Substitutions in a minibinder against a nematode pectate lyase

The target, probable pectate lyase F from Ditylenchus destructor: MKMERREDAATFKGDANATYLVTGGGAKNASDKVFQHNGGGTLTIKDFQVIIFGKLYRSCGNCKENSKNLPRKVIIDTIKATGPALEIAGVNYNYGDSATLKNIQISDDVEEICAYYEGNNNGAEPPVKAQFGPTQDGDGTYCIYKKSDIESS

The starting binder, 71 residues: VKVTSATLKFDGDLVKATLTDEDGNTASKTYDFSDPSDVDIEKELSANNPGFDDNLPPSDDPIDVKLNRFV

Structure prediction before any mutation:
Amino acid sequence: MKMERREDAATFKGDANATYLVTGGGAKNASDKVFQHNGGGTLTIKDFQVIIFGKLYRSCGNCKENSKNLPRKVIIDTIKATGPALEIAGVNYNYGDSATLKNIQISDDVEEICAYYEGNNNGAEPPVKAQFGPTQDGDGTYCIYKKSDIESS
Amino acid sequence: VKVTSATLKFDGDLVKATLTDEDGNTASKTYDFSDPSDVDIEKELSANNPGFDDNLPPSDDPIDVKLNRFV
Repeated sequence: MKMERREDAATFKGDANATYLVTGGGAKNASDKVFQHNGGGTLTIKDFQVIIFGKLYRSCGNCKENSKNLPRKVIIDTIKATGPALEIAGVNYNYGDSATLKNIQISDDVEEICAYYEGNNNGAEPPVKAQFGPTQDGDGTYCIYKKSDIESS
Repeated sequence: VKVTSATLKFDGDLVKATLTDEDGNTASKTYDFSDPSDVDIEKELSANNPGFDDNLPPSDDPIDVKLNRFV
């Protein structure tokens, strides 16, 4: 029994052409990740509420399948995120991942909007390479958002 | 025929999953995760919906969604 950690709410394992839509409702108390993207393709999260979480979205940073042939995209459109939380989206810059965010409402205790990591395929802990917060624009390549996309409440 | 997309609609502990194949055929089910369980949606819906994803065996299906317990 894993008493101290929650499982992911959903894990996406499809190929590079898969598309997914998560819409409506919400999740709370996800101590690690709400959505983990282990395969490739594009996930859209729309009209969703998340409360007390580690990360809303994380592309797998150390899965054996990780390669430049398995890029992951996430589109996060219209969410309410209530912290405490570490980051809304995490992606691997070295595998062609990106996160695009718009219409993001946050509480004060959401630390980062997006981060990118150097991923691997061997189970090692991926180092973070950049993080972007609510008062910053994203980098425009891996973390694609403007500070005007973010509303604090 | 490959499964090309999935939609997950969340409502509390309920998740309505809808899968769509290349021909536009769909299969759906609402899952109740008030009790902890894991489910492989593509495998279950392919097994229980004649005519959906019937190109057996699909070796690298593009959709593989595992639902886990919320909270």

The site consisted mainly of two target strands, A10–K13 and T19–T23, with neighboring loops and F35 and F48. The binder's first strand (T4–F10) paired backbone to backbone along target T19–G25, and its fifth (D64–K66) along T11–K13. All structures and binding changes here were computed from modelled interfaces, and none was measured.

Trial 1. D64E, V65T, N68M and V71E were applied to the starting binder, the first incumbent. D64 had paired with target K13, V65 had packed on F12 and Y20, N68 had hydrogen-bonded to D8 and A9, and V71 had grazed R6. Predicted affinity was greatly reduced. No reliable pose emerged. A hydroxyl against two aromatic rings may have been costly, but V65T was not isolated.

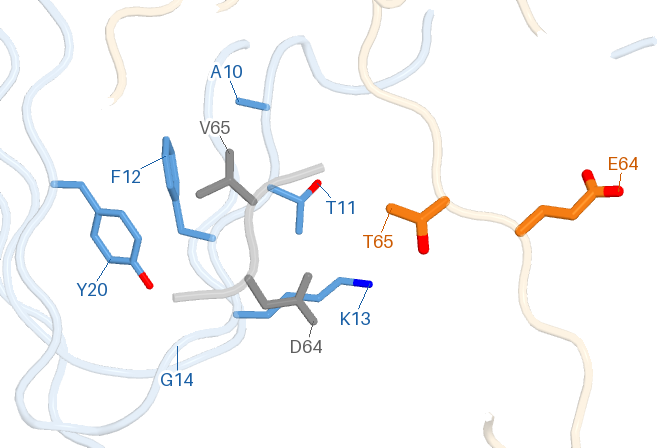
V65T and D64E overlaid on the earlier pose near target F12, K13 and Y20, with old side chains gray, new ones orange and target residues blue. Only one of the repeated predictions is pictured each time, with dashes for its possible hydrogen bonds; the text goes by what most predictions agree on, which may be fewer bonds.

Trial 2. L8I changed a first-strand residue that packed on target F12 and V22 and paired with L21 and T23. It appeared to leave predicted affinity lower. I8 kept the pairing and V22 but lost F12, and binder K2 lost its salt bridge to target D15. Isoleucine branches nearer the backbone and probably fitted this space less well.

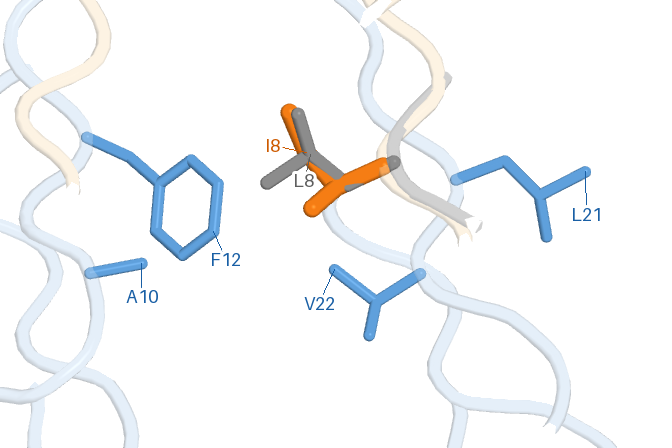
L8I beside target F12, L21 and V22.

Trial 3. V39S, P62G, D64V and R69K were combined. Only D64 had steadily touched the target, pairing with and packing on K13. The set strengthened predicted binding and became the incumbent. The pose shifted, V64 kept only the backbone bond, and G62 brushed target K13. Valine favors strands and may have steadied the pairing, though the credit could not be divided.

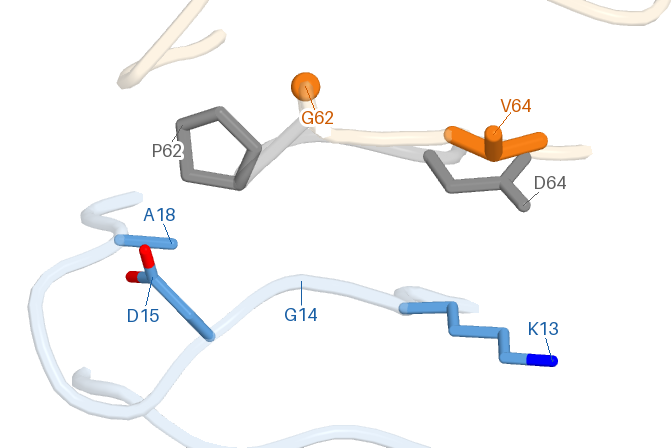
D64V and P62G near target K13, G14 and D15.

Trial 4. T4W, A6W, K66N and N68T altered four backbone-paired residues: T4 with target T19, A6 with T19 and L21, K66 with T11, and N68 with D8 and A9. Modelled target engagement fell far below the incumbent's. W4 lost its hydrogen bond, W6 met target Y20, N66 packed on K13, and the K2 salt bridge disappeared. Two tryptophans may have crowded the first strand.

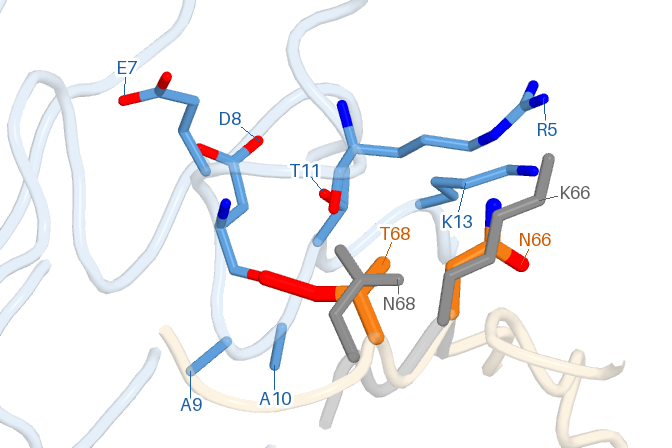
N68T and K66N beside target D8, A9, T11 and K13.

Trial 5. V3I, D61P, G62P and V71I changed loop residues, of which only G62 had even grazed the target, at K13. The sequence was predicted to bind more loosely. P62 brushed target G14 and I71 brushed M1, while binder F70 gained packing on K28 and N68 lost packing on D8. These peripheral changes offered no clear explanation.

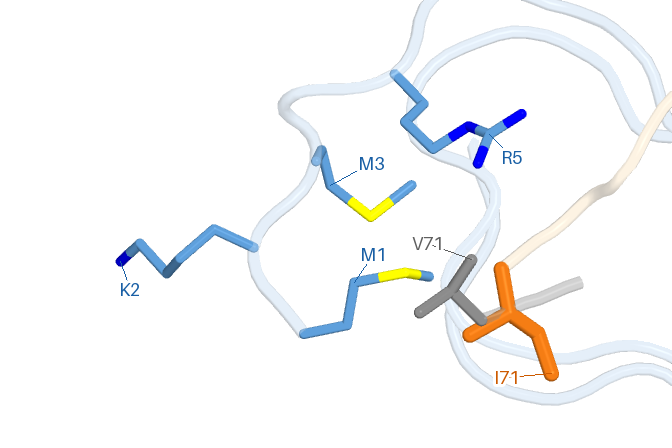
V71I near target M1, K2, M3 and R5.

Trial 6. K2S and A6P replaced the salt-bridge partner of target D15 and the residue paired with T19 and L21. Computed affinity dropped sharply. The pose shifted, the salt bridge vanished, and backbone bonds to target T19 and T23 were lost. Proline has no amide hydrogen to donate and probably disrupted the pairing, although the lost charge may also have mattered.

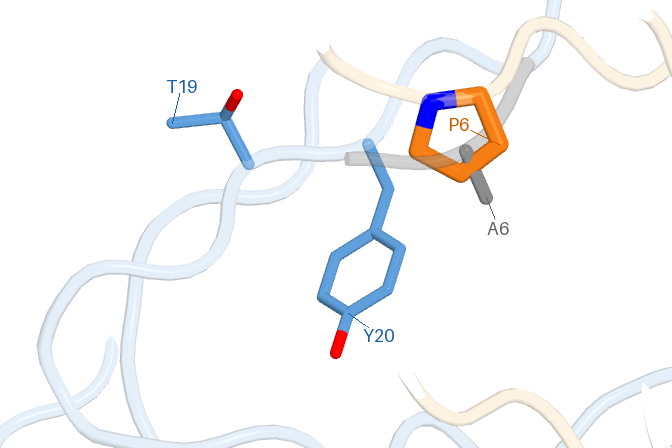
A6P beside target T19 and Y20.

Trial 7. S5G, T7G, V65L and F70Y were combined. S5 had packed on target T19, T7 on L21, and V65 on F12 and Y20, while F70 had lightly touched A9 and K28. The combination left expected affinity much lower. Both glycines barely reached their partners, L65 kept its contacts, and Y70 lay on target R5 and R6. The glycines plausibly cost both packing and strand rigidity.

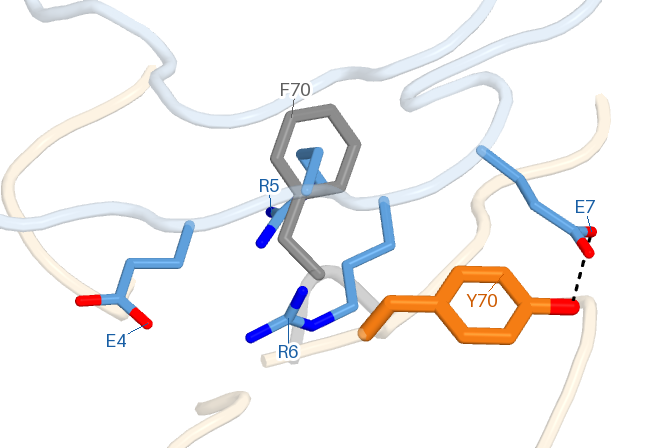
F70Y near target R5 and R6, with the old binder overlaid on the new pose.

Trial 8. F10L was tried with D21N. F10 had packed on target V22 and F48 and paired with T23 and G25; D21 had no steady contact. The pair strengthened modelled binding and was carried forward. L10 kept the T23 bond and packed on G25 and F48, while N21 stayed off the interface. A smaller hydrophobic residue may have fitted better, but this trial could not separate the two substitutions.

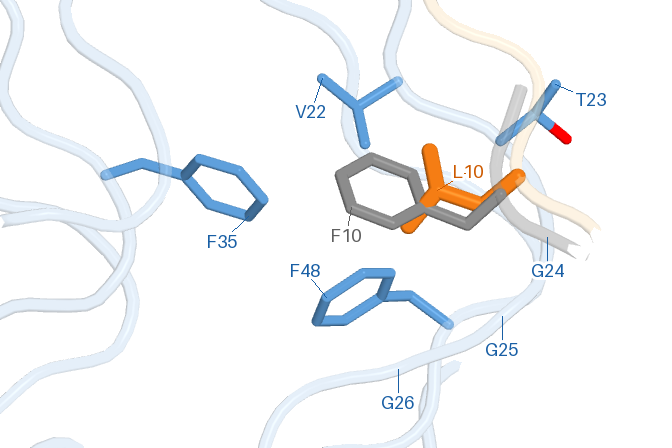
F10L among target V22, T23, G25, F35 and F48.

Trial 9. A6S and L8F changed the residues paired with target T19, L21 and T23, with L8 also packing on F12 and V22. Predicted engagement was far weaker than the incumbent's. The backbone bonds survived, but F8, like I8 earlier, lost target F12. This suggested that shape mattered more than hydrophobic bulk, although serine's share was unknown.

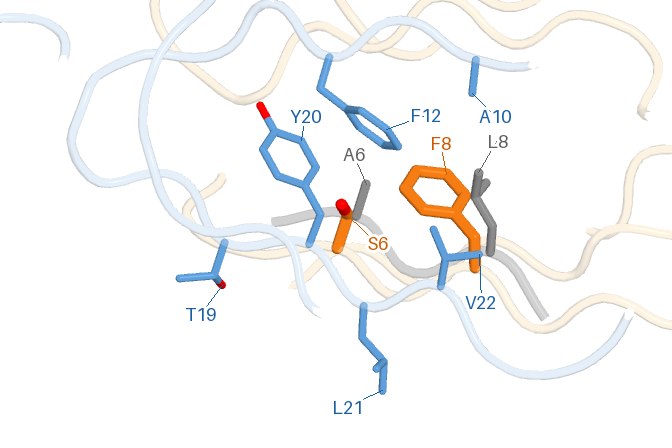
L8F and A6S beside target F12, Y20, L21 and V22.

Trial 10. L8P and V71I altered the leucine on target F12 and V22 and a terminal residue without steady contact. The sequence was expected to bind far more loosely. It could not be placed with confidence. Proline was the likelier cause, since position 8 had paired through its backbone with target L21 and T23.

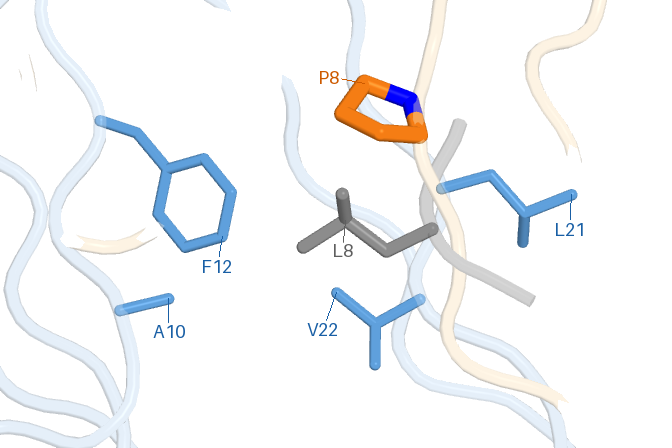
L8P overlaid on the earlier pose beside target F12, L21 and V22.

Trial 11. L10K and V65N replaced residues packed on target G25 and F48, and on F12 and Y20, respectively. Predicted affinity was greatly reduced. No dependable pose was found. Burying a charge or an amide against these nonpolar surfaces was probably unfavorable, and either could have sufficed.

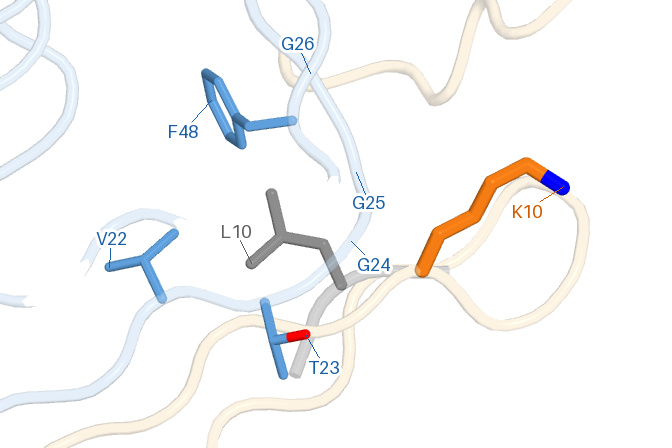
L10K near target V22, G25 and F48.

Trial 12. A6M alone lengthened a residue whose contacts were backbone bonds to target T19 and L21. It appeared to leave computed affinity much lower. M6 kept both bonds and gained no packing. The contacts did not explain the drop, though a longer side chain may have strained the fit beside target Y20.

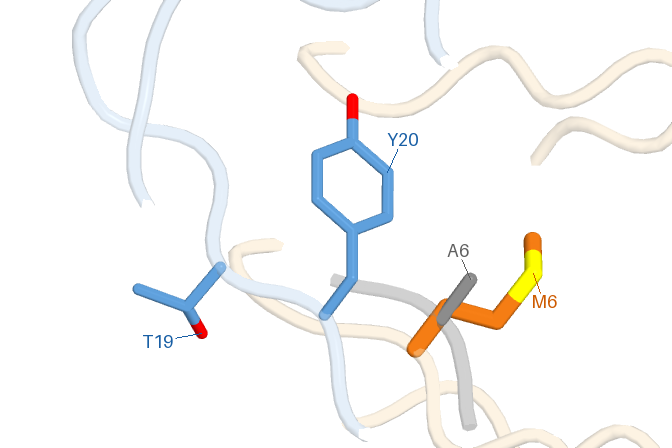
A6M beside target T19 and Y20.

Trial 13. G62S changed a loop residue that had grazed target K13, G14 and D15. It strengthened predicted binding and entered the incumbent. S62 had no steady target contact, so any benefit was presumably indirect. Serine, less flexible than glycine and less constrained than proline, may have suited the approach to the fifth strand.

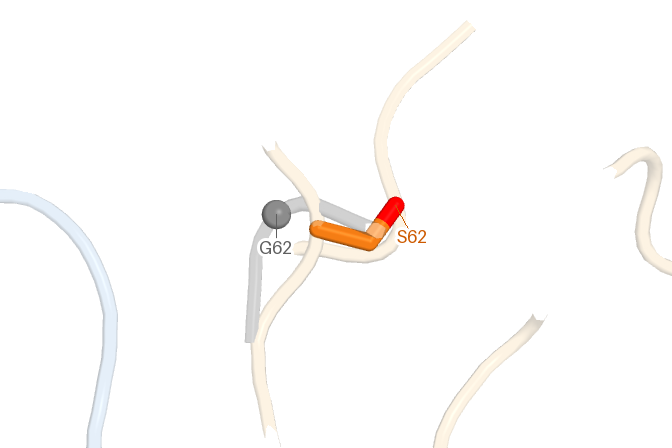
G62S, with no target residue close enough to be drawn.

Trial 14. T4S, S5K, A6I and K66S were combined. The first three positions had contacted target T19, A6 had also paired with L21, and K66 had paired with T11. Modelled engagement fell far short of the incumbent's. The pose shifted, S4 added a hydrogen bond to T19, I6 packed on Y20, and S66 lost the T11 pairing. That loss or the bulk at position 6 could have been responsible.

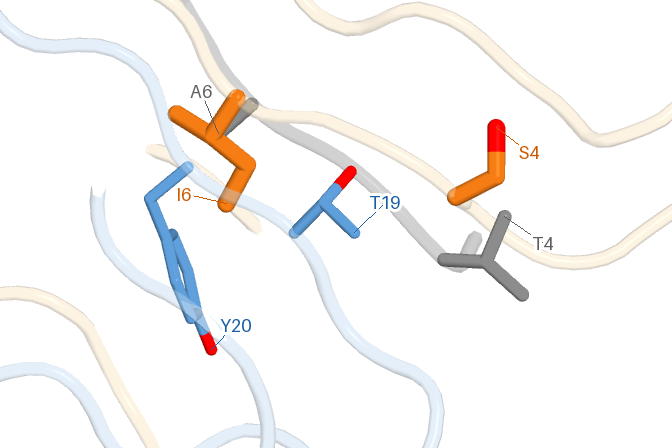
A6I and T4S beside target T19 and Y20.

Trial 15. A6R and K9I replaced the alanine paired with target T19 and L21 and the lysine packed on T23. The sequence was predicted to bind much more loosely. Its placement was too uncertain to assign contacts. A long, charged residue at position 6 was the likelier cause, given A6M, but K9I was never tested alone.

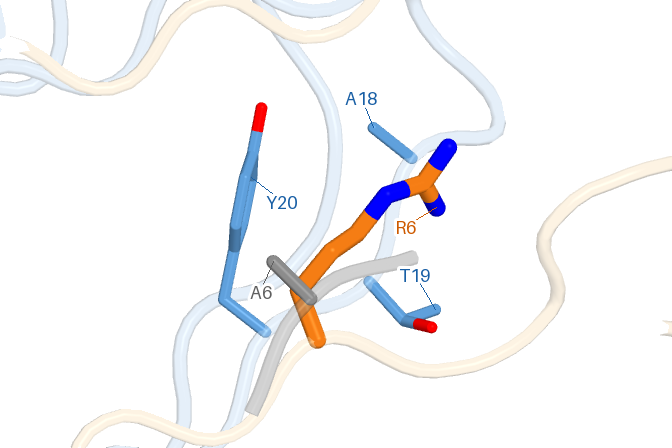
A6R near target A18, T19 and Y20.

Trial 16. K66E reversed the charge of the residue paired with target T11. Expected affinity was greatly reduced. E66 kept that bond and formed a salt bridge with target K13, but the pose shifted, and binder I63 and F70 lost packing on target G14 and F48, respectively. The new ion pair apparently did not repay the lost packing.

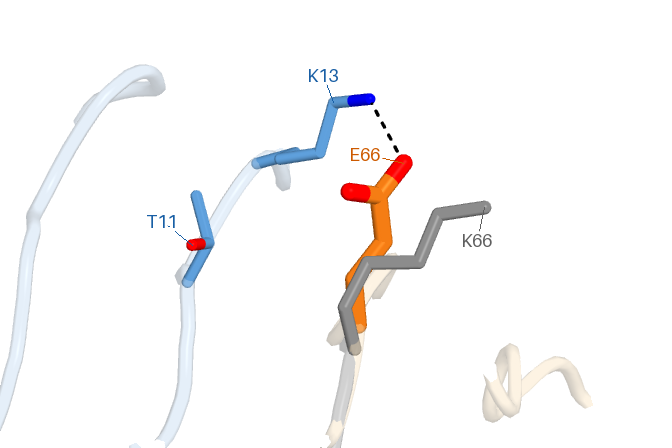
K66E beside target T11 and K13.

Trial 17. L10F restored the original residue where leucine now paired with target T23 and packed on G25. It seemed to leave predicted affinity lower. F10 regained target V22, F48 and the G25 backbone bond, but binder F70 lost A27, F35 and F48. The two rings probably competed for one hydrophobic patch, which supported a role for F10L in trial 8.

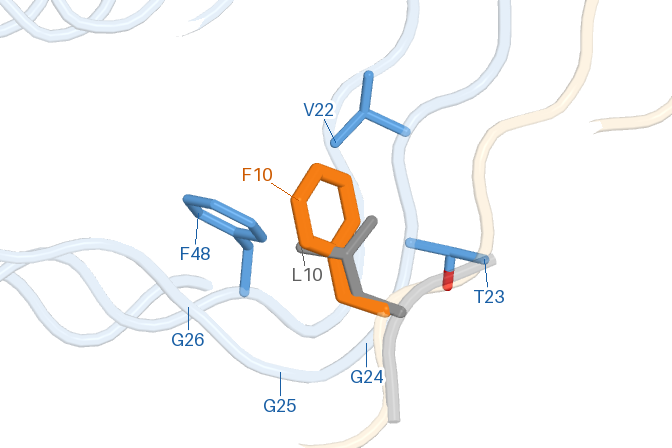
L10F among target V22, T23, G25 and F48.

The best design was the incumbent from trial 13, carrying F10L, D21N, V39S, P62S, D64V and R69K. Its interface was modelled confidently, and it was predicted to bind far better than the start.

Final sequence: VKVTSATLKLDGDLVKATLTNEDGNTASKTYDFSDPSDSDIEKELSANNPGFDDNLPPSDDSIVVKLNKFV

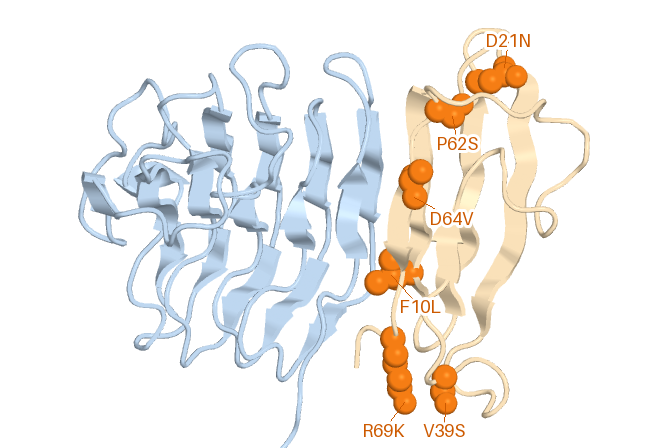
The final complex, with the target pale blue, the binder pale orange and side chains that differ from the start as orange spheres.

The predictions favored a binder that paired two strands with the target, positions 4–10 along T19–T23 and 64–66 along T11–K13, extended by N68 at target D8 and A9. They favored alanine at binder position 6, leucine at 8 against target F12 and V22, and a nonpolar residue such as valine at 65 against F12 and Y20. Leucine at 10 appeared to leave room for binder F70 on target A27, F35 and F48. Serine was preferred to glycine at 62 and lysine to glutamate at 66, and every improved design retained K2, the partner of target D15.

Predicted binding suffered in designs with proline or glycine in the first strand, larger residues at 6, or polar residues at 10 and 65, though most of these changes came in groups. Added contacts, even a salt bridge, were not favored when existing packing was lost.